# Design review: a nanobody against TsaE

The target is tRNA threonylcarbamoyladenosine biosynthesis protein TsaE from the Parcubacteria group, possibly a single domain of it: MMKILEIKTKGEKETKKVAEMFGREILTLKISKAVAIGLEGDLGAGKTTFAKGFAKGLGIKEEMKSPTFILMRVFRIPRIKNQESRIRHFLHFDAYRIDSAREFASLGFEDFLKDAENILLVEWSDKIKKILPKNYFLFRFKHLGKNNRLITLFA

The starting binder is a 118-residue nanobody: QVQLVETGGGLVQPGGSLKLSCAASGSTSSILAMGWYRQAPGKQRELVATMGVFTPFPSEDSVKGRFTISRDNAKNTVYLQMNSLKPEDTAVYYCNAFDLDGGNKHYWGQGTQVTVSS

Modelled complex:
Amino acid sequence: MMKILEIKTKGEKETKKVAEMFGREILTLKISKAVAIGLEGDLGAGKTTFAKGFAKGLGIKEEMKSPTFILMRVFRIPRIKNQESRIRHFLHFDAYRIDSAREFASLGFEDFLKDAENILLVEWSDKIKKILPKNYFLFRFKHLGKNNRLITLFA
Amino acid sequence: QVQLVETGGGLVQPGGSLKLSCAASGSTSSILAMGWYRQAPGKQRELVATMGVFTPFPSEDSVKGRFTISRDNAKNTVYLQMNSLKPEDTAVYYCNAFDLDGGNKHYWGQGTQVTVSS
């Protein structure tokens, strides 16, 4: 995987906006496979904020909370005019509390990857690296002091 | 399936400007991003700037404020406007297209030389 972009954000609003723009772009593309997105970074580095913005970019209006204790939430993506992608479901996972890949497998993660209608976003994705697909989007989040963050996309 | 052709490189004095062009042809409907990368002699290739399908993303700090990426959709072409050039900007500049369909594939141009020297 290689670095595709690197963005400094000055706060939560900017981090949400970057994620929102990415979500909107994904829906405009001709995609024939499930999309897997991994988020890596320290606690408070912007992963959940990014997930909220991304869901907004997909047109999801429900309030987004990290599913830390229940591990997964599923949302329906409303169709947009002239959508090229087959995407219809957003699956938000949080691997923070995972001690073994077996817990994550019991959620059906690998089966969801086989469905071209799915976007899977995993917070703390470094904890499940062994079951991530060979090709996925990796966002890394770093603190830069104060409210500044560095967001790097690898793919 | 995607071909990229870079133009616009050359020799320029410090403080000068160049505009690079990258024309894309072929199957472009699943390209998520196009970008410019550069490689100086003895160095690793580094990201310079990225253009998403509809939005530009910020460049690396070393070129921030000096380089601007833009797109002409009618020509399937991205540009890199390079201002206030420094000797450190001397490199081969490569265009890249990242194709989401078919397994996250990168396409590369042959590169164009930029030399900043007195």
């Amino acid at each position: 995987m290689m670095k595709i972009l690197e963005i400094k954000t000055k706060g939560e609003k900017e981090t949400k906006k970057v994620a929102e723009m990415f979500g909107r772009e994904i829906l405009t593309l001709k995609i024939s496979k499930a999309v897997a997105i991994g988020l890596e970074g320290d606690l408070g580095a912007g992963k959940t904020t990014f997930a909220k913005g991304f869901a907004k970019g997909l047109g999801i209006k429900e309030e987004m909370k990290s599913p830390t204790f229940i591990l997964m939430r599923v949302f329906r993506i409303p169709r947009i005019k002239n959508q090229e992608s087959r995407i219809r479901h957003f699956l938000h996972f949080d691997a923070y509390r995972i001690d073994s890949a077996r817990e994550f497998a019991s959620l059906g993660f690998e089966d969801f990857l086989k469905d071209a209608e799915n976007i899977l976003l995993v917070e703390w994705s470094d904890k499940i690296k062994k079951i991530l697909p060979k090709n996925y989007f990796l966002f890394r989040f770093k603190h830069l002091g104060k409210n500044n963050r560095l967001i790097t996309l690898f793919a | 399936q995607v071909q990229l052709v870079e133009t616009g490189g050359g020799l320029v004095q410090p403080g000068g400007s160049l505009k690079l062009s990258c024309a894309a042809s072929g199957s472009t409907s699943s390209i998520l991003a196009m970008g410019w990368y550069r490689q100086a002699p003895g160095k690793q290739r580094e990201l310079v700037a990225t253009m998403g399908v509809f939005t530009p993303f910020p460049s690396e700090d070393s070129v921030k404020g000096r380089f601007t990426i833009s797109r002409d959709n009618a020509k399937n072409t991205v540009y890199l406007q390079m201002n206030s050039l420094k000797p450190e900007d001397t490199a081969v500049y490569y265009c890249n297209a990242f194709d989401l369909d078919g397994g996250n594939k990168h396409y590369w141009g042959q590169g164009t030389q930029v030399t900043v020297s007195s």

The site combines the target's N-terminal strand (M2 to K8), a helix and loop (V18 to K33), and N135, F137 and A155. Initially, the nanobody's framework and CDR2 lie along the strand, CDR1 meets the helix and loop, and CDR3 reaches from the loop to target M2. Numbering is sequential along each chain and follows no antibody scheme.

Every structure and binding outcome here comes from computation, not experiment.

## 1. H106N

The CDR3 mutant H106N is predicted to bind worse than the starting design. Histidine rests against target M2 and I4 and hydrogen-bonds to the backbone of target A155, whereas asparagine keeps only M2. Hydrogen bonds appear elsewhere, but binder D61 loses its salt bridge to target K8. The shorter side chain probably cannot reach A155.

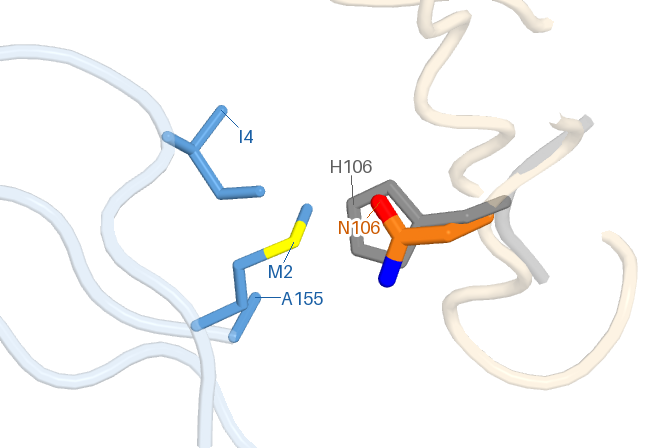
H106N, with the old side chain in gray, the new one in orange, and target M2, I4 and A155 in blue. Throughout, dashed lines are the polar contacts of just the one model drawn; the discussion ignores those that don't recur across predictions.

## 2. S29K and T50I

Predicted affinity decreases with S29K in CDR1 and T50I in CDR2. K29 gains a salt bridge to target E84 and a backbone hydrogen bond with target K30. I50 touches target I4 but lacks the hydroxyl to bond with its backbone, and contacts with target M21 and K8 also go. These losses may outweigh the gains, though neither edit is tested alone.

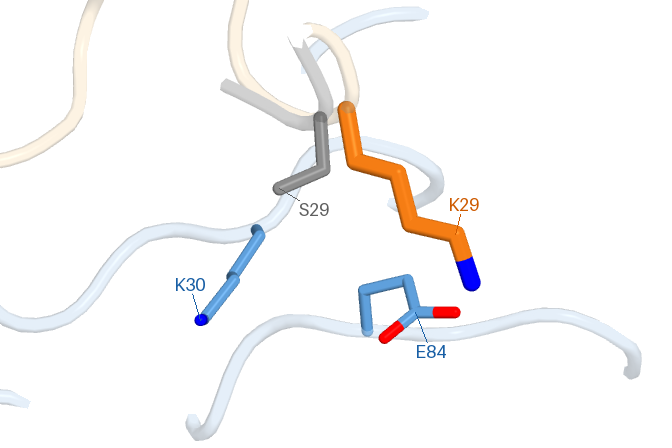
S29K beside target K30 and E84.

## 3. F57H, G103T and H106V

Together, F57H, G103T and H106V are expected to hurt greatly. The original residues engage target L5 and I7, N135, and M2, I4 and A155, respectively. The mutant cannot be placed reliably on the target, so its contacts are unknown and no single edit can be blamed.

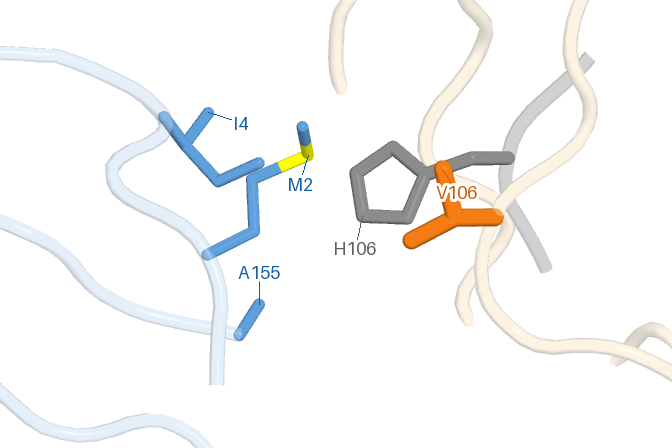
H106V with target M2, I4 and A155.

## 4. F57D

F57D in CDR2 leaves predicted binding about the same and is not kept. Aspartate gives up the ring's contacts with target L5 and I7, and binder T55 leaves target M21. Binder F54 now meets I7, which may compensate by covering some of the same nonpolar surface.

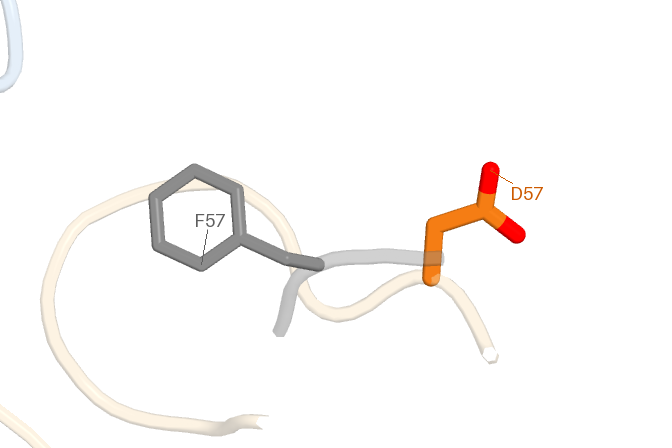
F57D, with the old binder laid onto the new pose and no target residue near enough to draw.

## 5. T50D and F57I

Predicted binding is far weaker with T50D and F57I, and no dependable bound arrangement emerges. Since position 57 tolerates aspartate, suspicion falls on T50D, which puts a charge where threonine bonds to the backbone of target I4. Branched isoleucine at 57 could also contribute.

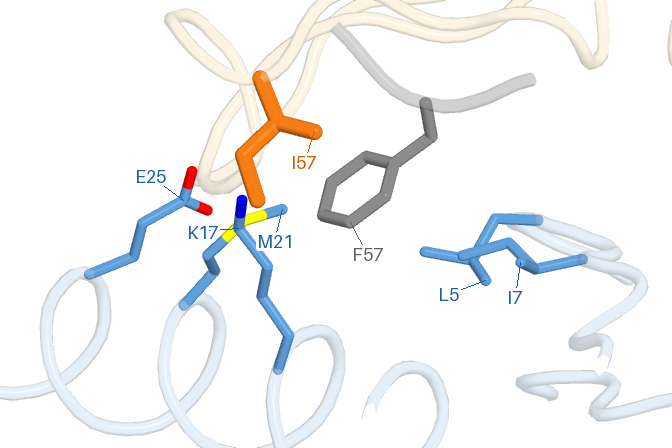
F57I laid onto the earlier design's pose, with target L5, I7, K17, M21 and E25.

## 6. P58Y

The CDR2 mutant P58Y is predicted to bind far worse. Proline only grazes target E6, and tyrosine finds no stable partner. Binder V53 and F54 gain nonpolar contacts, while binder T55, F57 and D61 lose target M21, I7 and K8, respectively. This suggests that proline's rigid ring matters for holding CDR2 in shape.

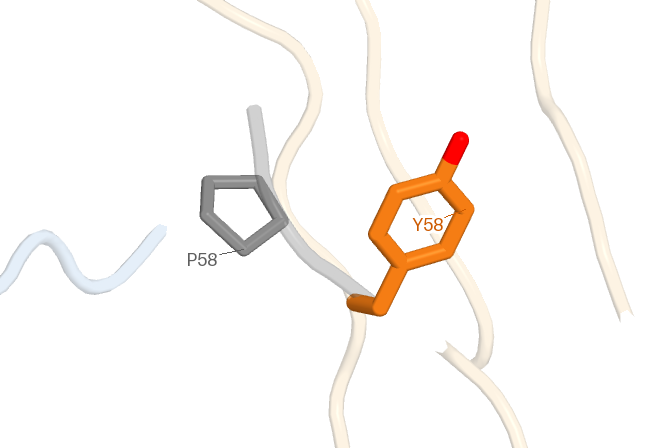
P58Y, with the old binder laid onto the new pose and no target residue within drawing distance.

## 7. T55N

Predicted affinity is essentially unchanged by T55N, which is not carried forward. Threonine sits against target M21, while asparagine only skims M21 and E25 on the target helix. Close contact with M21 from this CDR2 position appears dispensable.

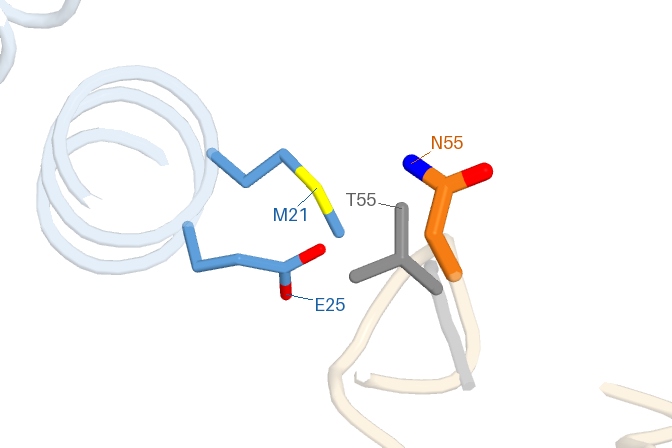
T55N near target M21 and E25.

## 8. L32N

L32N in CDR1 is expected to hurt. Leucine nestles among target F22, L29 and F137, but asparagine retains just a glancing contact with L29. Binder F98 and H106 also lose target I4. A polar amide seems a poor match for this hydrophobic patch.

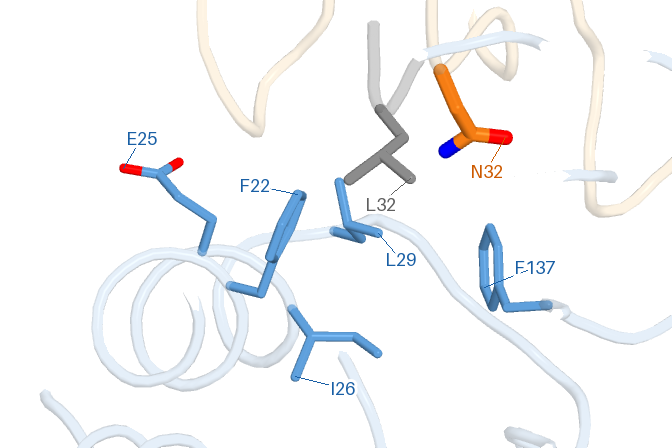
L32N among target F22, E25, I26, L29 and F137.

## 9. H106L

With H106L, predicted binding is weaker. Leucine preserves the contacts with target M2 and I4 but cannot hydrogen-bond to the backbone of target A155, and new contacts elsewhere in CDR3 do not rescue it. Asparagine loses the same bond, so it is probably an important part of histidine's contribution.

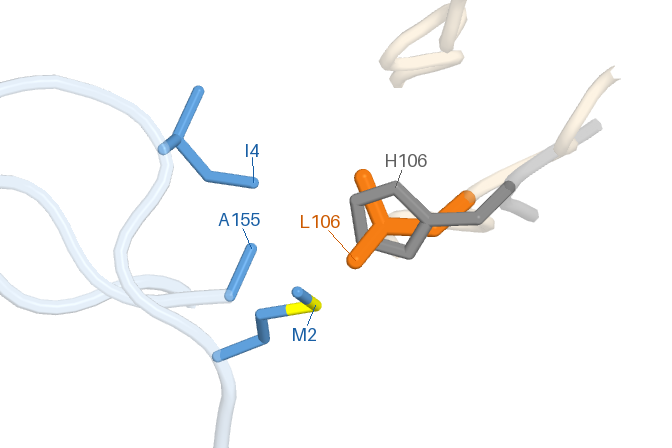
H106L beside target M2, I4 and A155.

## 10. S30I, F57M and H106W

Predicted affinity decreases sharply with S30I, F57M and H106W. Binder S30 lies at the fringe of target L29 and K30, while F57 and H106 meet the target's N-terminal strand. Bulky tryptophan might disrupt the bond to target A155, but the modelled complex is too uncertain to show a cause. The starting design remains the best design so far.

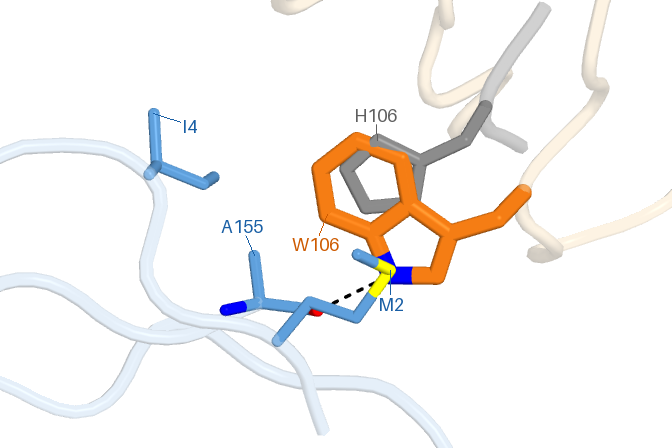
H106W with target M2, I4 and A155.

## 11. G103V

The CDR3 mutant G103V is predicted to bind better and becomes the best design so far. Glycine's backbone hydrogen bond to target N135 disappears, and valine makes no lasting contact. The gains lie elsewhere: the backbones of binder V53 and F54 bond to target E25, and binder D101 meets target I31. Valine may restrict the loop and alter how the nanobody sits, since its own contacts do not explain the result.

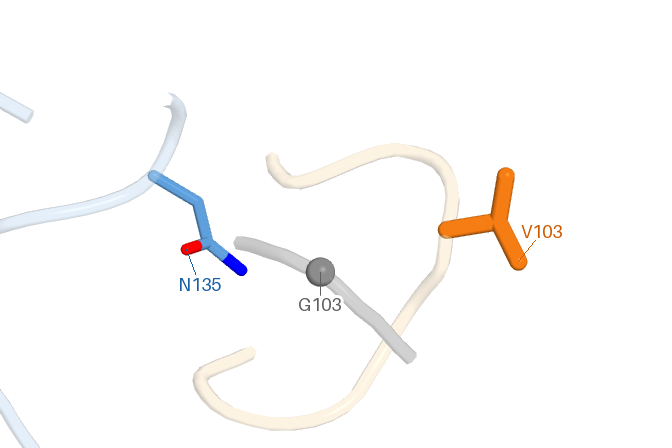
G103V near target N135.

## 12. V53K, P56W and D101H

Adding V53K, P56W and D101H to the G103V design makes predicted binding far weaker. K53 loses the backbone bond to target E25, and W56, like proline, only brushes target M21. H101 trades aspartate's contact with target I31 and hydrogen bonds to S32 for a bond to the backbone of target K30. The nanobody shifts and CDR1 loses contacts too. Broken polar anchors are a plausible cause, though the edits cannot be separated.

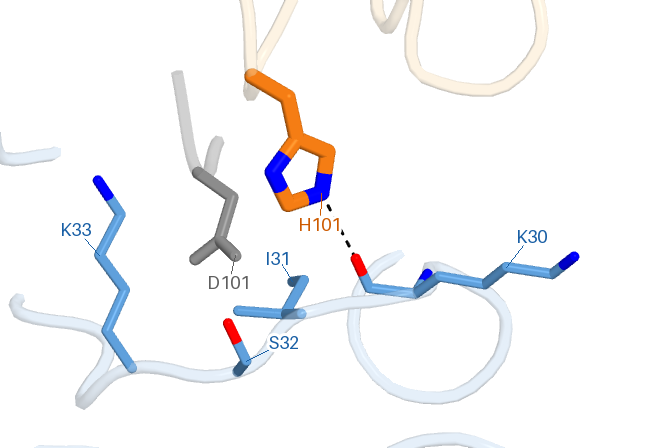
D101H beside target K30, I31, S32 and K33.

## 13. F54Y, T55S and L100V

Predicted affinity increases with F54Y, T55S and L100V, and all three join G103V in the best design so far. Y54 keeps its backbone bond to target E25 and its contact with target T28. S55 retains threonine's hydrogen bonds to E25 but leaves target M21. V100 meets target L29, I31 and F137, just as leucine does. With nothing gained and some contacts lost elsewhere, the contacts leave the improvement unexplained.

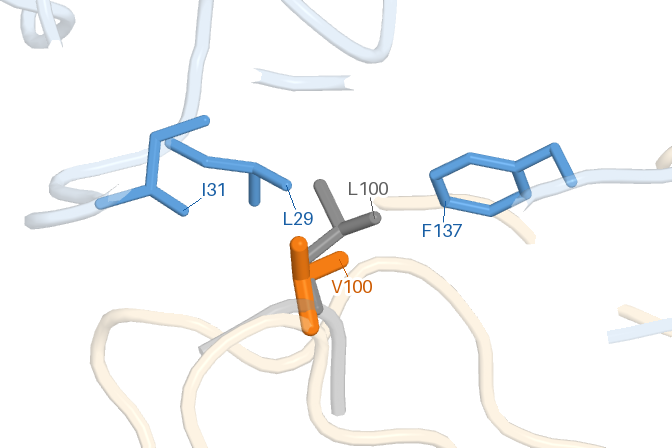
L100V against target L29, I31 and F137.

## 14. L32H

L32H is predicted to bind worse than the best design so far. Histidine keeps target F22, E25 and L29 and adds a hydrogen bond to E25, but loses target I26 and F137. Several CDR2 contacts also go, although the salt bridge to target K8 returns. As with asparagine, a polar side chain seems unable to replace leucine's hydrophobic fit.

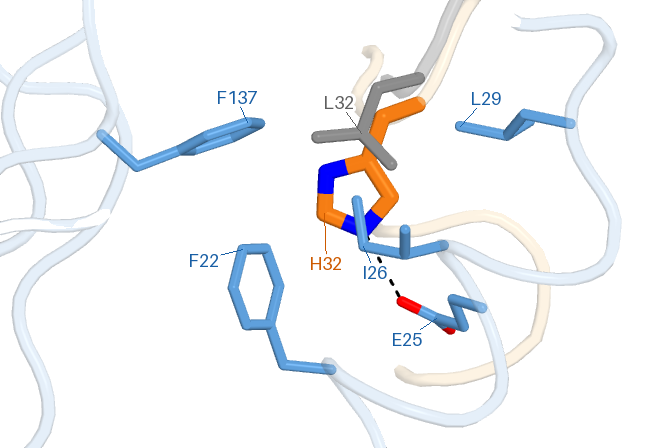
L32H among target F22, E25, I26, L29 and F137.

## 15. I31S and G52F

The pair I31S and G52F is expected to help, and both edits are carried forward. Binder position 31 stays at the edge of target L29. Where glycine scarcely reaches target E25, phenylalanine lies against both F22 and E25, while binder L32 lets go of F22. Binder T50 and F57 gain target L5 and I7, and D61 regains target K8. Filling space beside the helix is the likelier explanation, but neither edit is isolated.

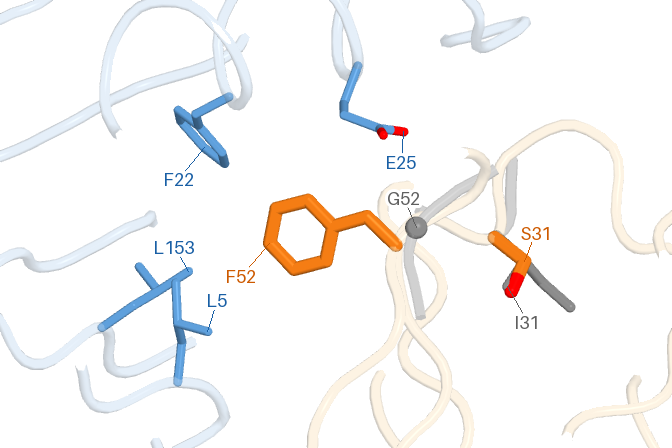
G52F and I31S, with target L5, F22, E25 and L153.

## 16. F52G, F98L and H106N

Predicted binding is far weaker with F52G, F98L and H106N, and the mutant is discarded. The edits remove the ring against target F22 and E25, shrink the side chain meeting target I4, F137 and A155, and repeat an edit predicted to hurt alone. No trustworthy complex emerges to show how the damage is shared.

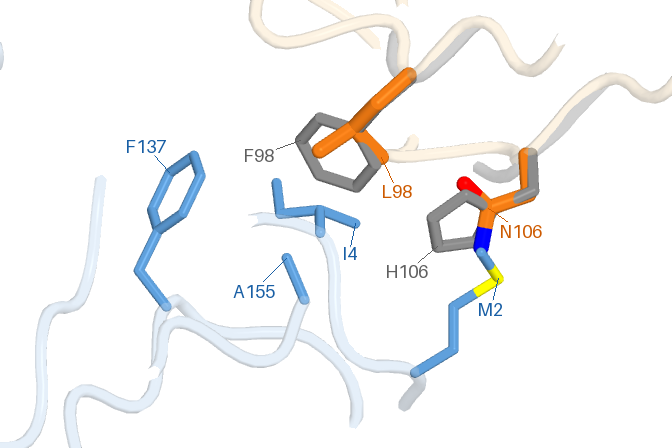
F98L and H106N laid onto the earlier design's pose, with target M2, I4, F137 and A155.

## The final design and what the target wants

The best design overall carries I31S, G52F, F54Y, T55S, L100V and G103V: QVQLVETGGGLVQPGGSLKLSCAASGSTSSSLAMGWYRQAPGKQRELVATMFVYSPFPSEDSVKGRFTISRDNAKNTVYLQMNSLKPEDTAVYYCNAFDVDGVNKHYWGQGTQVTVSS

It is predicted to bind far better than the start, with a confidently modelled interface.

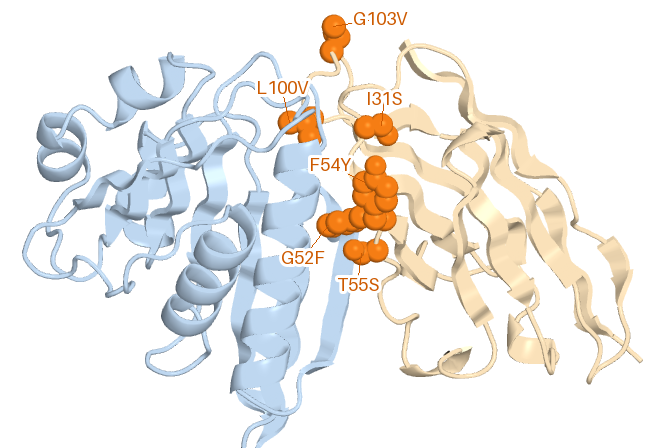
The final complex, with the target pale blue, the binder pale orange and side chains that differ from the start as orange spheres.

The predictions favor hydrophobic cover over the target's helix and neighboring surface: binder L32 against target I26, L29 and F137, F52 against target F22, F98 against target I4 and F137, and V100 against target I31. Of these, only L32 is tested alone.

They also favor well-placed polar anchors. Binder H106 bonds to the backbone of target A155, Y37 and T50 to the backbone of the target's N-terminal strand, residues 53 to 55 to target E25, and D101 to target S32. The evidence is strongest for histidine at 106.

Proline at binder position 58 and valine at 103 are preferred, probably for loop shape, while positions 55 and 57 tolerate some change. The predictions argue against polar residues at 32, replacements at 106 that lose the backbone bond, tyrosine at 58 and, less certainly, giving up threonine at 50.